The target was an NlpC/P60 domain-containing protein from an unclassified Desulfotomaculum: MQYKTGTNVDSIADLKKGDLVFFATDAPKPDITHVGIYIGAGRFIHAANKKEGTIISKLEEPKYLSAFRGGRRFL

The starting binder was an antibody Fv: VH: QVQLVQSGAEVKKTGSSVKVSCKASGYTITDMDSHWVRQAPGQALEWMGHFYLRPGYIKYNDKFKGRVTLTVDRSMSTAYMELSSLRSEDTAMYYCKTKYNGDVYWGQGTMVTVSS VL: DIVMTQSPDSLAVSLGERATINCKSSQSLLDREDGKNFLTWYQQKPGQPPKLLIYWASTRASGVPDRFSGSGSGTDFTLTISSLQAEDVAVYYCQNLLDTVLTFGQGTKVEIK

Predicted structure:
Amino acid sequence: MQYKTGTNVDSIADLKKGDLVFFATDAPKPDITHVGIYIGAGRFIHAANKKEGTIISKLEEPKYLSAFRGGRRFL
Amino acid sequence: QVQLVQSGAEVKKTGSSVKVSCKASGYTITDMDSHWVRQAPGQALEWMGHFYLRPGYIKYNDKFKGRVTLTVDRSMSTAYMELSSLRSEDTAMYYCKTKYNGDVYWGQGTMVTVSS
Amino acid sequence: DIVMTQSPDSLAVSLGERATINCKSSQSLLDREDGKNFLTWYQQKPGQPPKLLIYWASTRASGVPDRFSGSGSGTDFTLTISSLQAEDVAVYYCQNLLDTVLTFGQGTKVEIK
Repeated sequence: MQYKTGTNVDSIADLKKGDLVFFATDAPKPDITHVGIYIGAGRFIHAANKKEGTIISKLEEPKYLSAFRGGRRFL
Repeated sequence: QVQLVQSGAEVKKTGSSVKVSCKASGYTITDMDSHWVRQAPGQALEWMGHFYLRPGYIKYNDKFKGRVTLTVDRSMSTAYMELSSLRSEDTAMYYCKTKYNGDVYWGQGTMVTVSS
Repeated sequence: DIVMTQSPDSLAVSLGERATINCKSSQSLLDREDGKNFLTWYQQKPGQPPKLLIYWASTRASGVPDRFSGSGSGTDFTLTISSLQAEDVAVYYCQNLLDTVLTFGQGTKVEIK
């Protein structure tokens, strides 16, 4: 089961390289719309949109702070 | 109806601290963000910092050199801003702000007067 | 930090005439991921807290009259009041919402001529 092998990371301060990071960018809708991989130093890699492809962004950007819905760590 | 109500005006001496409260009502607090902005008399708005409760993220304006502390009491739906080592130039109106469902809400402001 | 510079510092406009306020940022506020400019305009009337007018450079906030419009992209932004009303006497501020330090412009005071 996916839930048995993963651990929730609720705070940005607790993220480690390789954790998944989840965002709900269509507020007030709660649905997760965006996912990335934390790569350390407050940065994550993700698919920004169809045109830009894969890029690196900062979790400290207001749009990601307000949309952040948690992290998940897998063994 | 979202409303932010701030604590009352303060008169403080140089070197002391002030703690301003900002109580939110009219919505269920689940991912409260609070932003603090001040305005010295006749001057521009100045961003002090923000606290995003859900991710647990705090950012301060480095101009204040570690004198600002932001906290949130989730059970009381209240954000706090503490400014330490007060100086006369800290005399200002202090505002809290939050965003909820796409709208922005401001507190009424708290006047802090610092004198020697 | 991104420096936000407004012009003019003050502006006197006759009732019913157009008021134009400029805001320039030291770095682009265009977010390449969303294609949106993270520039916000506030109105602050005397003795009141600021009020949100425009977000994403050009989107009016709920309840803001049609006479307020925002335009511009990148580093150059404009707030326009198409027909100034008495209740529009205020100081107007732009704010950067792209960077991690969310700086304000110095403000533009709008008065009736």

The site centred on target residues E60 and E61 and the helix from P62 to S66. Heavy-chain CDR-H2 covered a hydrophobic patch formed by target I12, L65 and F68. Light-chain CDR-L1 set three carboxylates around target K63, while CDR-L3 lay against target E60 and P62. Numbering is sequential along each chain. All structures and binding effects described here were computed, not measured.

## Candidate 1

Light-chain D99T and T100S were predicted to strengthen binding greatly. The serine kept the threonine's contact with target E60 and added a hydrogen bond, while position 99 still only grazed target P62. Removing an aspartate near an acidic stretch may also have helped, so neither mutation could claim sole credit. Heavy-chain Y57 lost its packing with target I12, as did light-chain L102 with P62. This candidate became the template for further mutations.

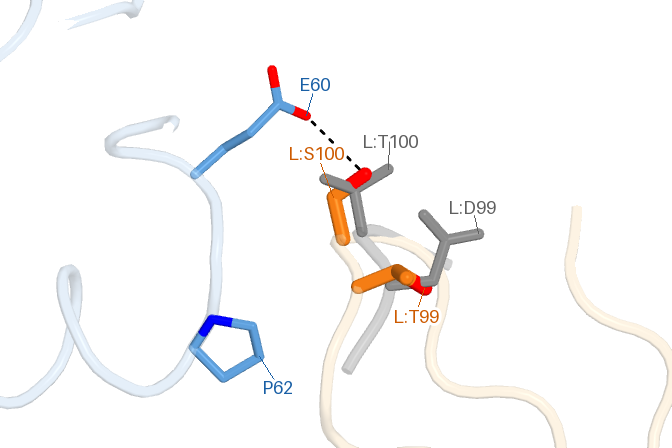
Light-chain T100S and D99T near target E60 and P62, with old side chains in gray, new ones in orange and target residues in blue. Only one of the repeated predictions is pictured each time, with dashes for its possible hydrogen bonds; some don't hold up in repeat predictions, and the text doesn't count them.

## Candidate 2

Heavy-chain Y57I with light-chain D31E sharply weakened predicted binding, and the template stood. Y57 had hydrogen-bonded to target E60 and rested on L65, while D31 had formed a salt bridge with target K63. Isoleucine lacks the hydroxyl and glutamate holds its charge farther out, but no reliable pose emerged to support either explanation.

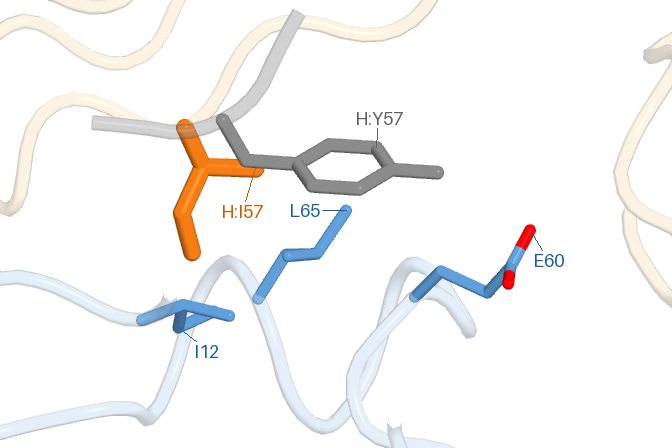
Heavy-chain Y57I laid onto the template's pose, with target I12, E60 and L65.

## Candidate 3

Pairing heavy-chain N101H with light-chain D31Y was predicted to weaken binding severely, and neither was kept. The complex could not be modelled with confidence. N101 had only brushed target P28, so removal of the D31 salt bridge to target K63 seemed the likelier cause.

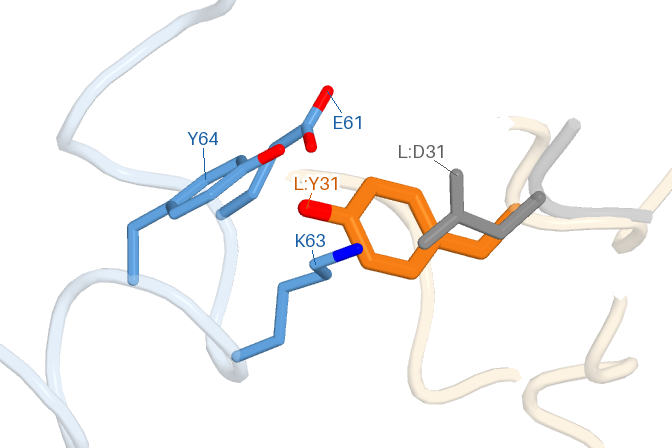
Light-chain D31Y superimposed on the template's pose, with target E61, K63 and Y64.

## Candidate 4

Light-chain L98Y and S100T brought a large predicted weakening and were discarded. Restoring threonine removed the hydrogen bond to target E60, consistent with a role for serine there, although the bulky Y98, which merely skimmed target P62, may have contributed. Among other shifts, heavy-chain R54 gained contacts with target F68 and the R69 backbone, without rescuing the candidate.

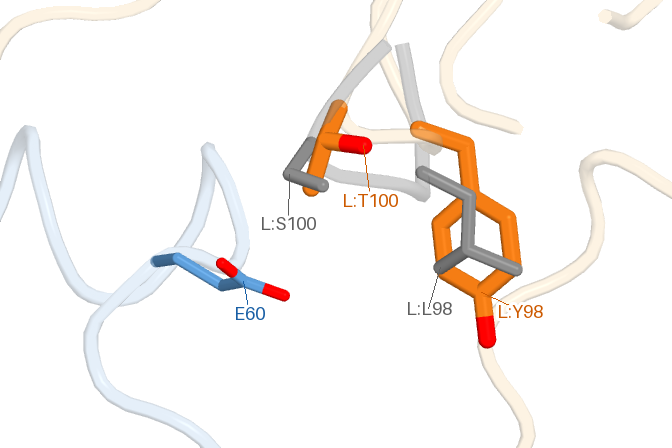
Light-chain S100T and L98Y with target E60.

## Candidate 5

Heavy-chain N101M and light-chain L97Y left predicted binding about the same. Both turned glancing contacts into packing, M101 against target P28 and Y97 against target P62. Covering these prolines with more nonpolar surface apparently offered little, and the template was retained.

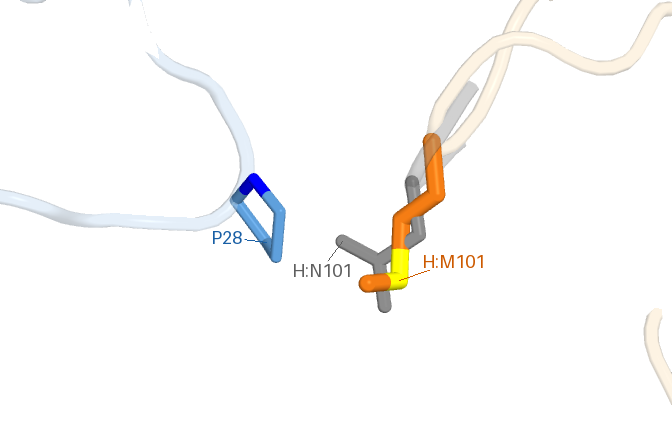
Heavy-chain N101M beside target P28.

## Candidate 6

Heavy-chain D33E and light-chain G35Q were predicted to strengthen binding, and both entered the template. Neither original residue had a steady target contact. The glutamate, one methylene longer than aspartate, reached target S66 and formed a hydrogen bond. Q35 still made no lasting contact, but nearby light-chain R32 gained a salt bridge with target E52, so either mutation could have contributed.

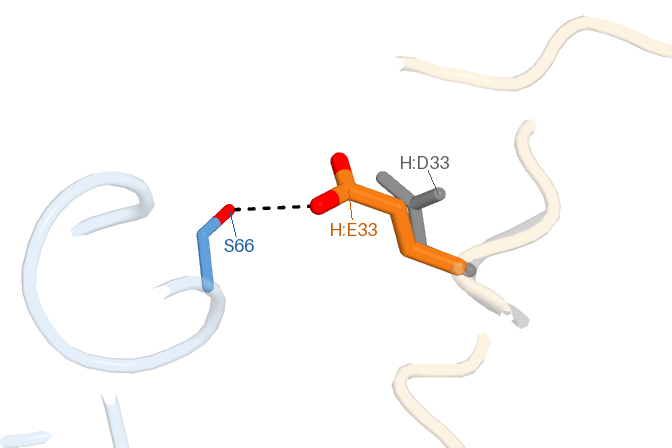
Heavy-chain D33E beside target S66.

## Candidate 7

With light-chain D34T and L98E, binding was predicted to weaken, and the pair was dropped. T34 gave up the aspartate's salt bridge to target K63. E98 put a negative charge near target E61, which the leucine had only grazed. Lost attraction and added repulsion were both plausible causes.

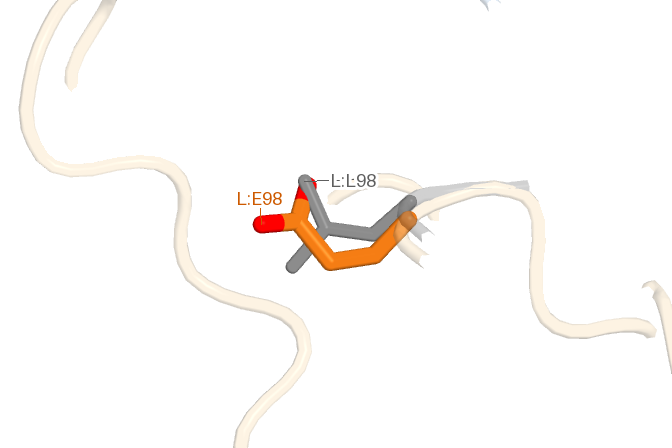
Light-chain L98E, with no target residue close enough to be drawn.

## Candidate 8

Heavy-chain Y52L and P55R greatly weakened predicted binding and were set aside. In the template, Y52 lay against target L65 and S66, while P55 nestled against target I12 and F68 and made backbone hydrogen bonds to S11 and I12. A long, charged arginine probably suited this hydrophobic patch poorly, though the candidate's pose was too uncertain to tell.

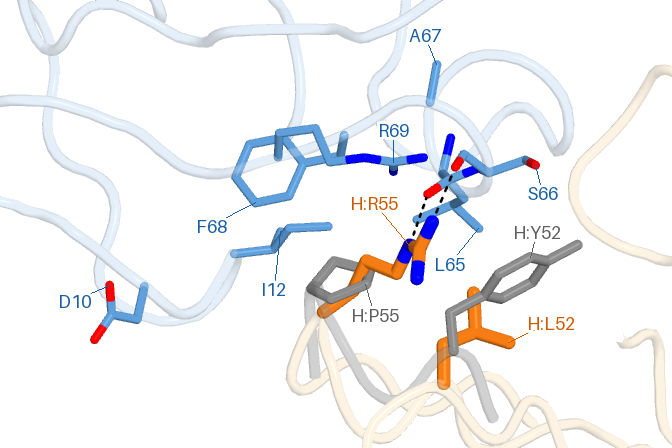
Heavy-chain P55R and Y52L with target D10, I12 and L65 through R69.

## Candidate 9

Little change in binding was predicted for heavy-chain N101F with light-chain R32K, so the template stayed. F101 rested on target P28, as the asparagine had. K32 remained against target E52 but lacked the arginine's salt bridge, suggesting that this ion pair mattered little.

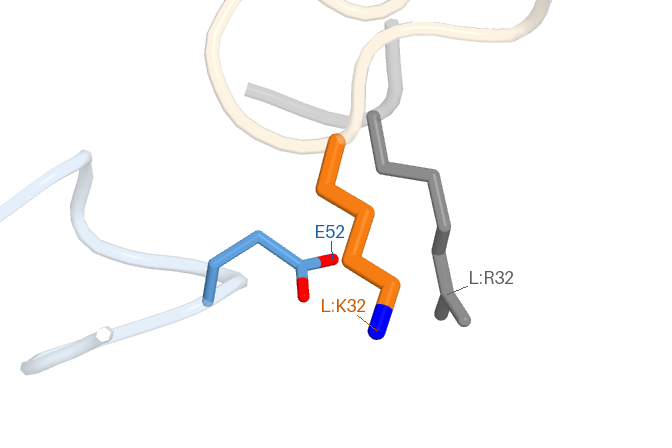
Light-chain R32K beside target E52.

## Candidate 10

Light-chain D31Y and E33M were predicted to weaken binding markedly and were not adopted. Two of the three salt bridges to target K63 disappeared, along with hydrogen bonds from E33 to target H34 and Y64. Y31 formed hydrogen bonds to target S57 and Y64, and M33 packed against target A48, E52 and I55. These neutral contacts apparently could not replace charge pairing with the lysine.

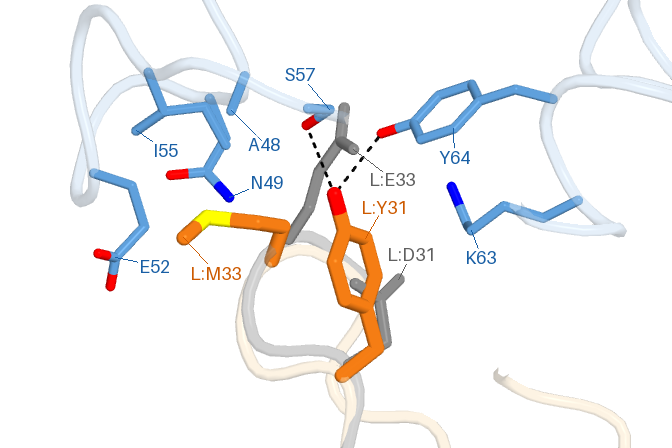
Light-chain E33M and D31Y among target A48, N49, E52, I55, S57, K63 and Y64.

## Candidate 11

Heavy-chain L53V and light-chain L97E strengthened predicted binding, giving a new template. Position 53 had no steady target contact before or after, and position 97 continued to graze target P62. Heavy-chain P55 even lost its backbone hydrogen bond to target S11. The contacts did not explain the gain.

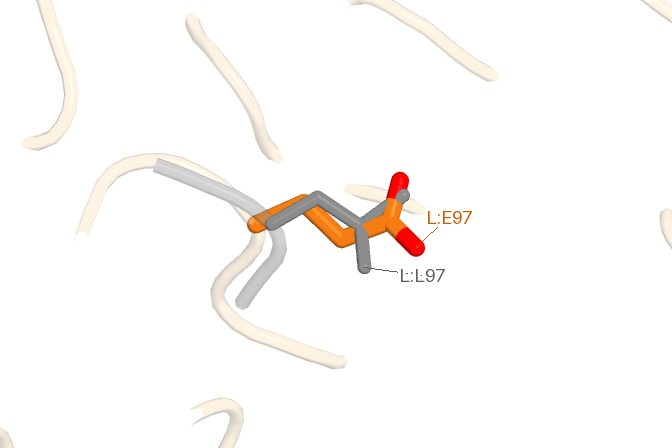
Light-chain L97E, with no target residue near enough to be shown.

## Candidate 12

For heavy-chain Y52M and P55A, the prediction was weaker binding, and the template was unchanged. M52 kept the tyrosine's contact with target L65 but lost S66. A55 preserved the backbone hydrogen bond to target I12 and the packing with I12 and F68, yet no longer reached L65. Both rings may have supplied a fit that their replacements only partly reproduced.

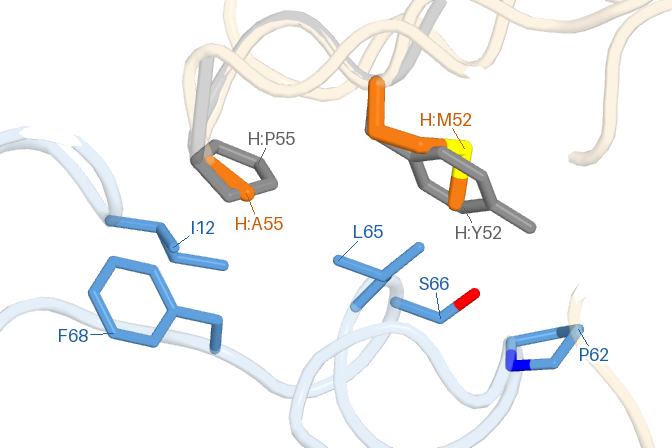
Heavy-chain P55A and Y52M with target I12, P62, L65, S66 and F68.

## Candidate 13

Heavy-chain G56N and light-chain F38Y had no clear effect on predicted binding and were not carried forward. N56 brushed target S11, where glycine had made no steady contact, and light-chain E33 gained packing with target H46. Y38 lay against target K63 as phenylalanine had, suggesting that the extra hydroxyl was tolerated.

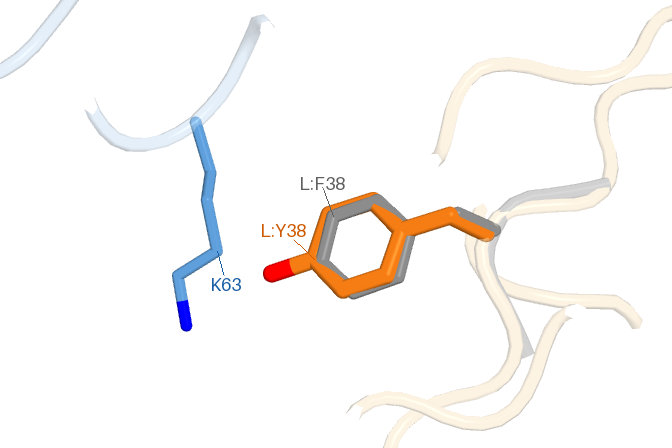
Light-chain F38Y beside target K63.

## Candidate 14

Heavy-chain P55L with light-chain F38I was predicted to weaken binding greatly, and both were rejected. L55 retained target L65 but lost the proline's packing with I12 and F68 and its backbone hydrogen bond to I12. I38 lost the ring's contact with target K63. Heavy-chain contacts with target R69 and P28 also lapsed, suggesting that hydrophobicity without the matching shape disturbed the wider fit.

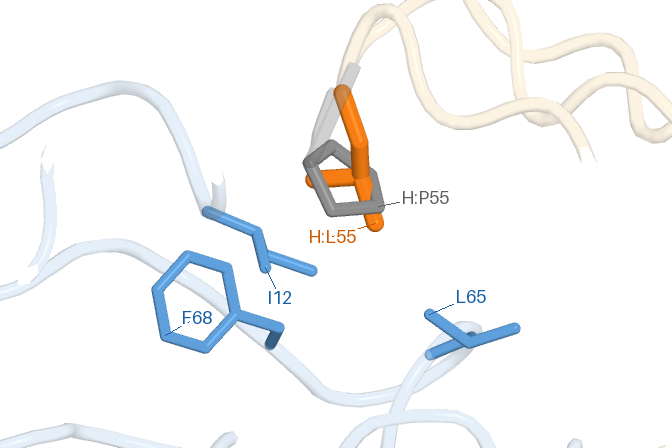
Heavy-chain P55L with target I12, L65 and F68.

## Candidate 15

Heavy-chain Y57L and light-chain E97G gave much weaker predicted binding, leaving the template in place. Leucine still packed against target E60 and L65 but could not supply the tyrosine's hydrogen bond to E60, and light-chain S100 lost its own bond to that glutamate. G97 still grazed target P62, though its flexibility may have loosened CDR-L3, where light-chain L102 slipped off P62.

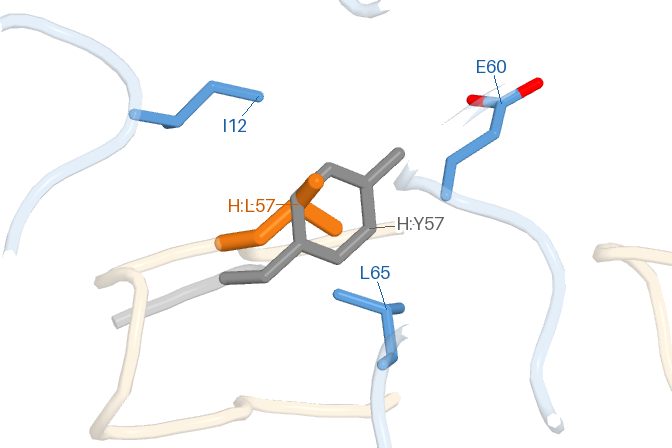
Heavy-chain Y57L with target I12, E60 and L65.

## Candidate 16

Heavy-chain Y52H and R54L were predicted to weaken binding and were not kept. L54 exchanged the arginine's like-charge contact with target R69 for packing against target D10 and F68, a seemingly favorable trade. However, H52 kept only target L65 and lost S66, while light-chain S100 lost its hydrogen bond to target E60 and light-chain L102 its packing with P62. These losses may have outweighed any relief of repulsion.

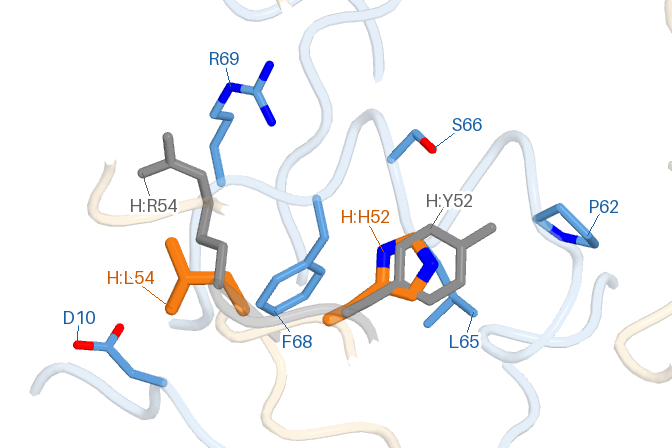
Heavy-chain R54L and Y52H with target D10, P62, L65, S66, F68 and R69.

## Candidate 17

After light-chain F38H and L98M, predicted binding was essentially unchanged, and the template was retained. H38 kept a flat ring against target K63, and M98, like leucine, only skimmed target E61 and P62. Light-chain D31 lost its packing with K63, and light-chain E33 its hydrogen bonds to target H34 and Y64. Their salt bridges survived, which suggested that charge was their more important contribution.

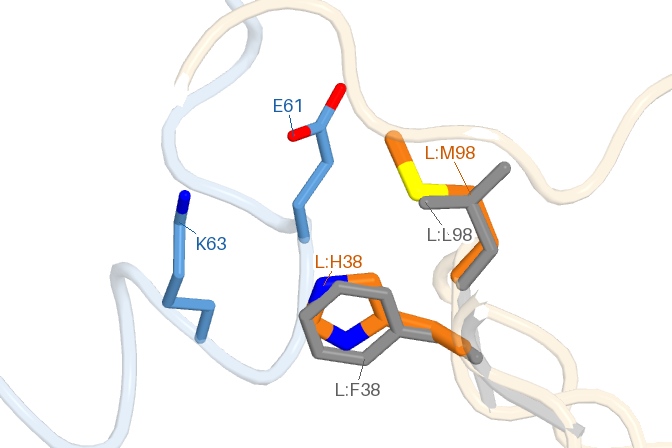
Light-chain L98M and F38H with target E61 and K63.

## The final design

Candidate 11 was the best overall, with these sequences: VH: QVQLVQSGAEVKKTGSSVKVSCKASGYTITDMESHWVRQAPGQALEWMGHFYVRPGYIKYNDKFKGRVTLTVDRSMSTAYMELSSLRSEDTAMYYCKTKYNGDVYWGQGTMVTVSS VL: DIVMTQSPDSLAVSLGERATINCKSSQSLLDREDQKNFLTWYQQKPGQPPKLLIYWASTRASGVPDRFSGSGSGTDFTLTISSLQAEDVAVYYCQNELTSVLTFGQGTKVEIK

It carried heavy-chain D33E and L53V and light-chain G35Q, L97E, D99T and T100S. Its interface was modelled with confidence, and it was predicted to bind far more strongly than the starting Fv.

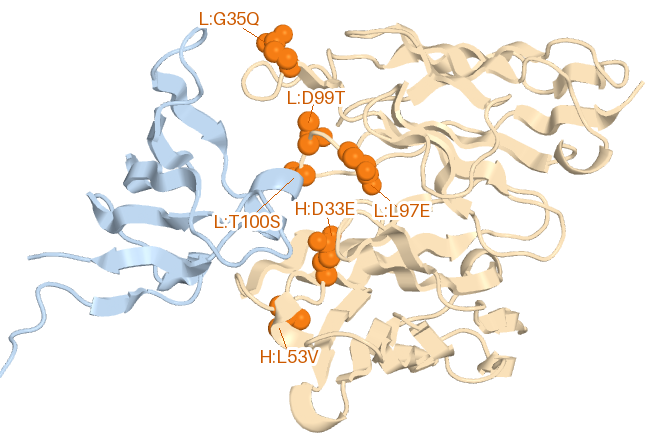
The final complex, with the target in pale blue, the binder in pale orange and side chains that differ from the start as orange spheres.

## What the predictions favored

Around target K63, the predictions favored carboxylates at light-chain 31, 33 and 34 and a flat ring at light-chain 38, where phenylalanine, tyrosine and histidine all served. Target E60 was best matched by two hydroxyl donors, heavy-chain Y57 and light-chain S100. The patch of target I12, L65 and F68 suited the compact heavy-chain P55, with heavy-chain Y52 spanning target L65 and S66 and heavy-chain E33 reaching S66.

Because mutations came in pairs, these preferences remained inferences. On that basis, the changes to avoid were neutralizing the partners of K63, removing hydrogen bonds to E60, placing an acid at light-chain 98 beside target E61, and replacing heavy-chain Y52 or P55. Extra packing on target P28 and P62 brought no clear predicted gain, so the priority lay with paired charges, well-placed hydroxyls and the close fit of CDR-H2.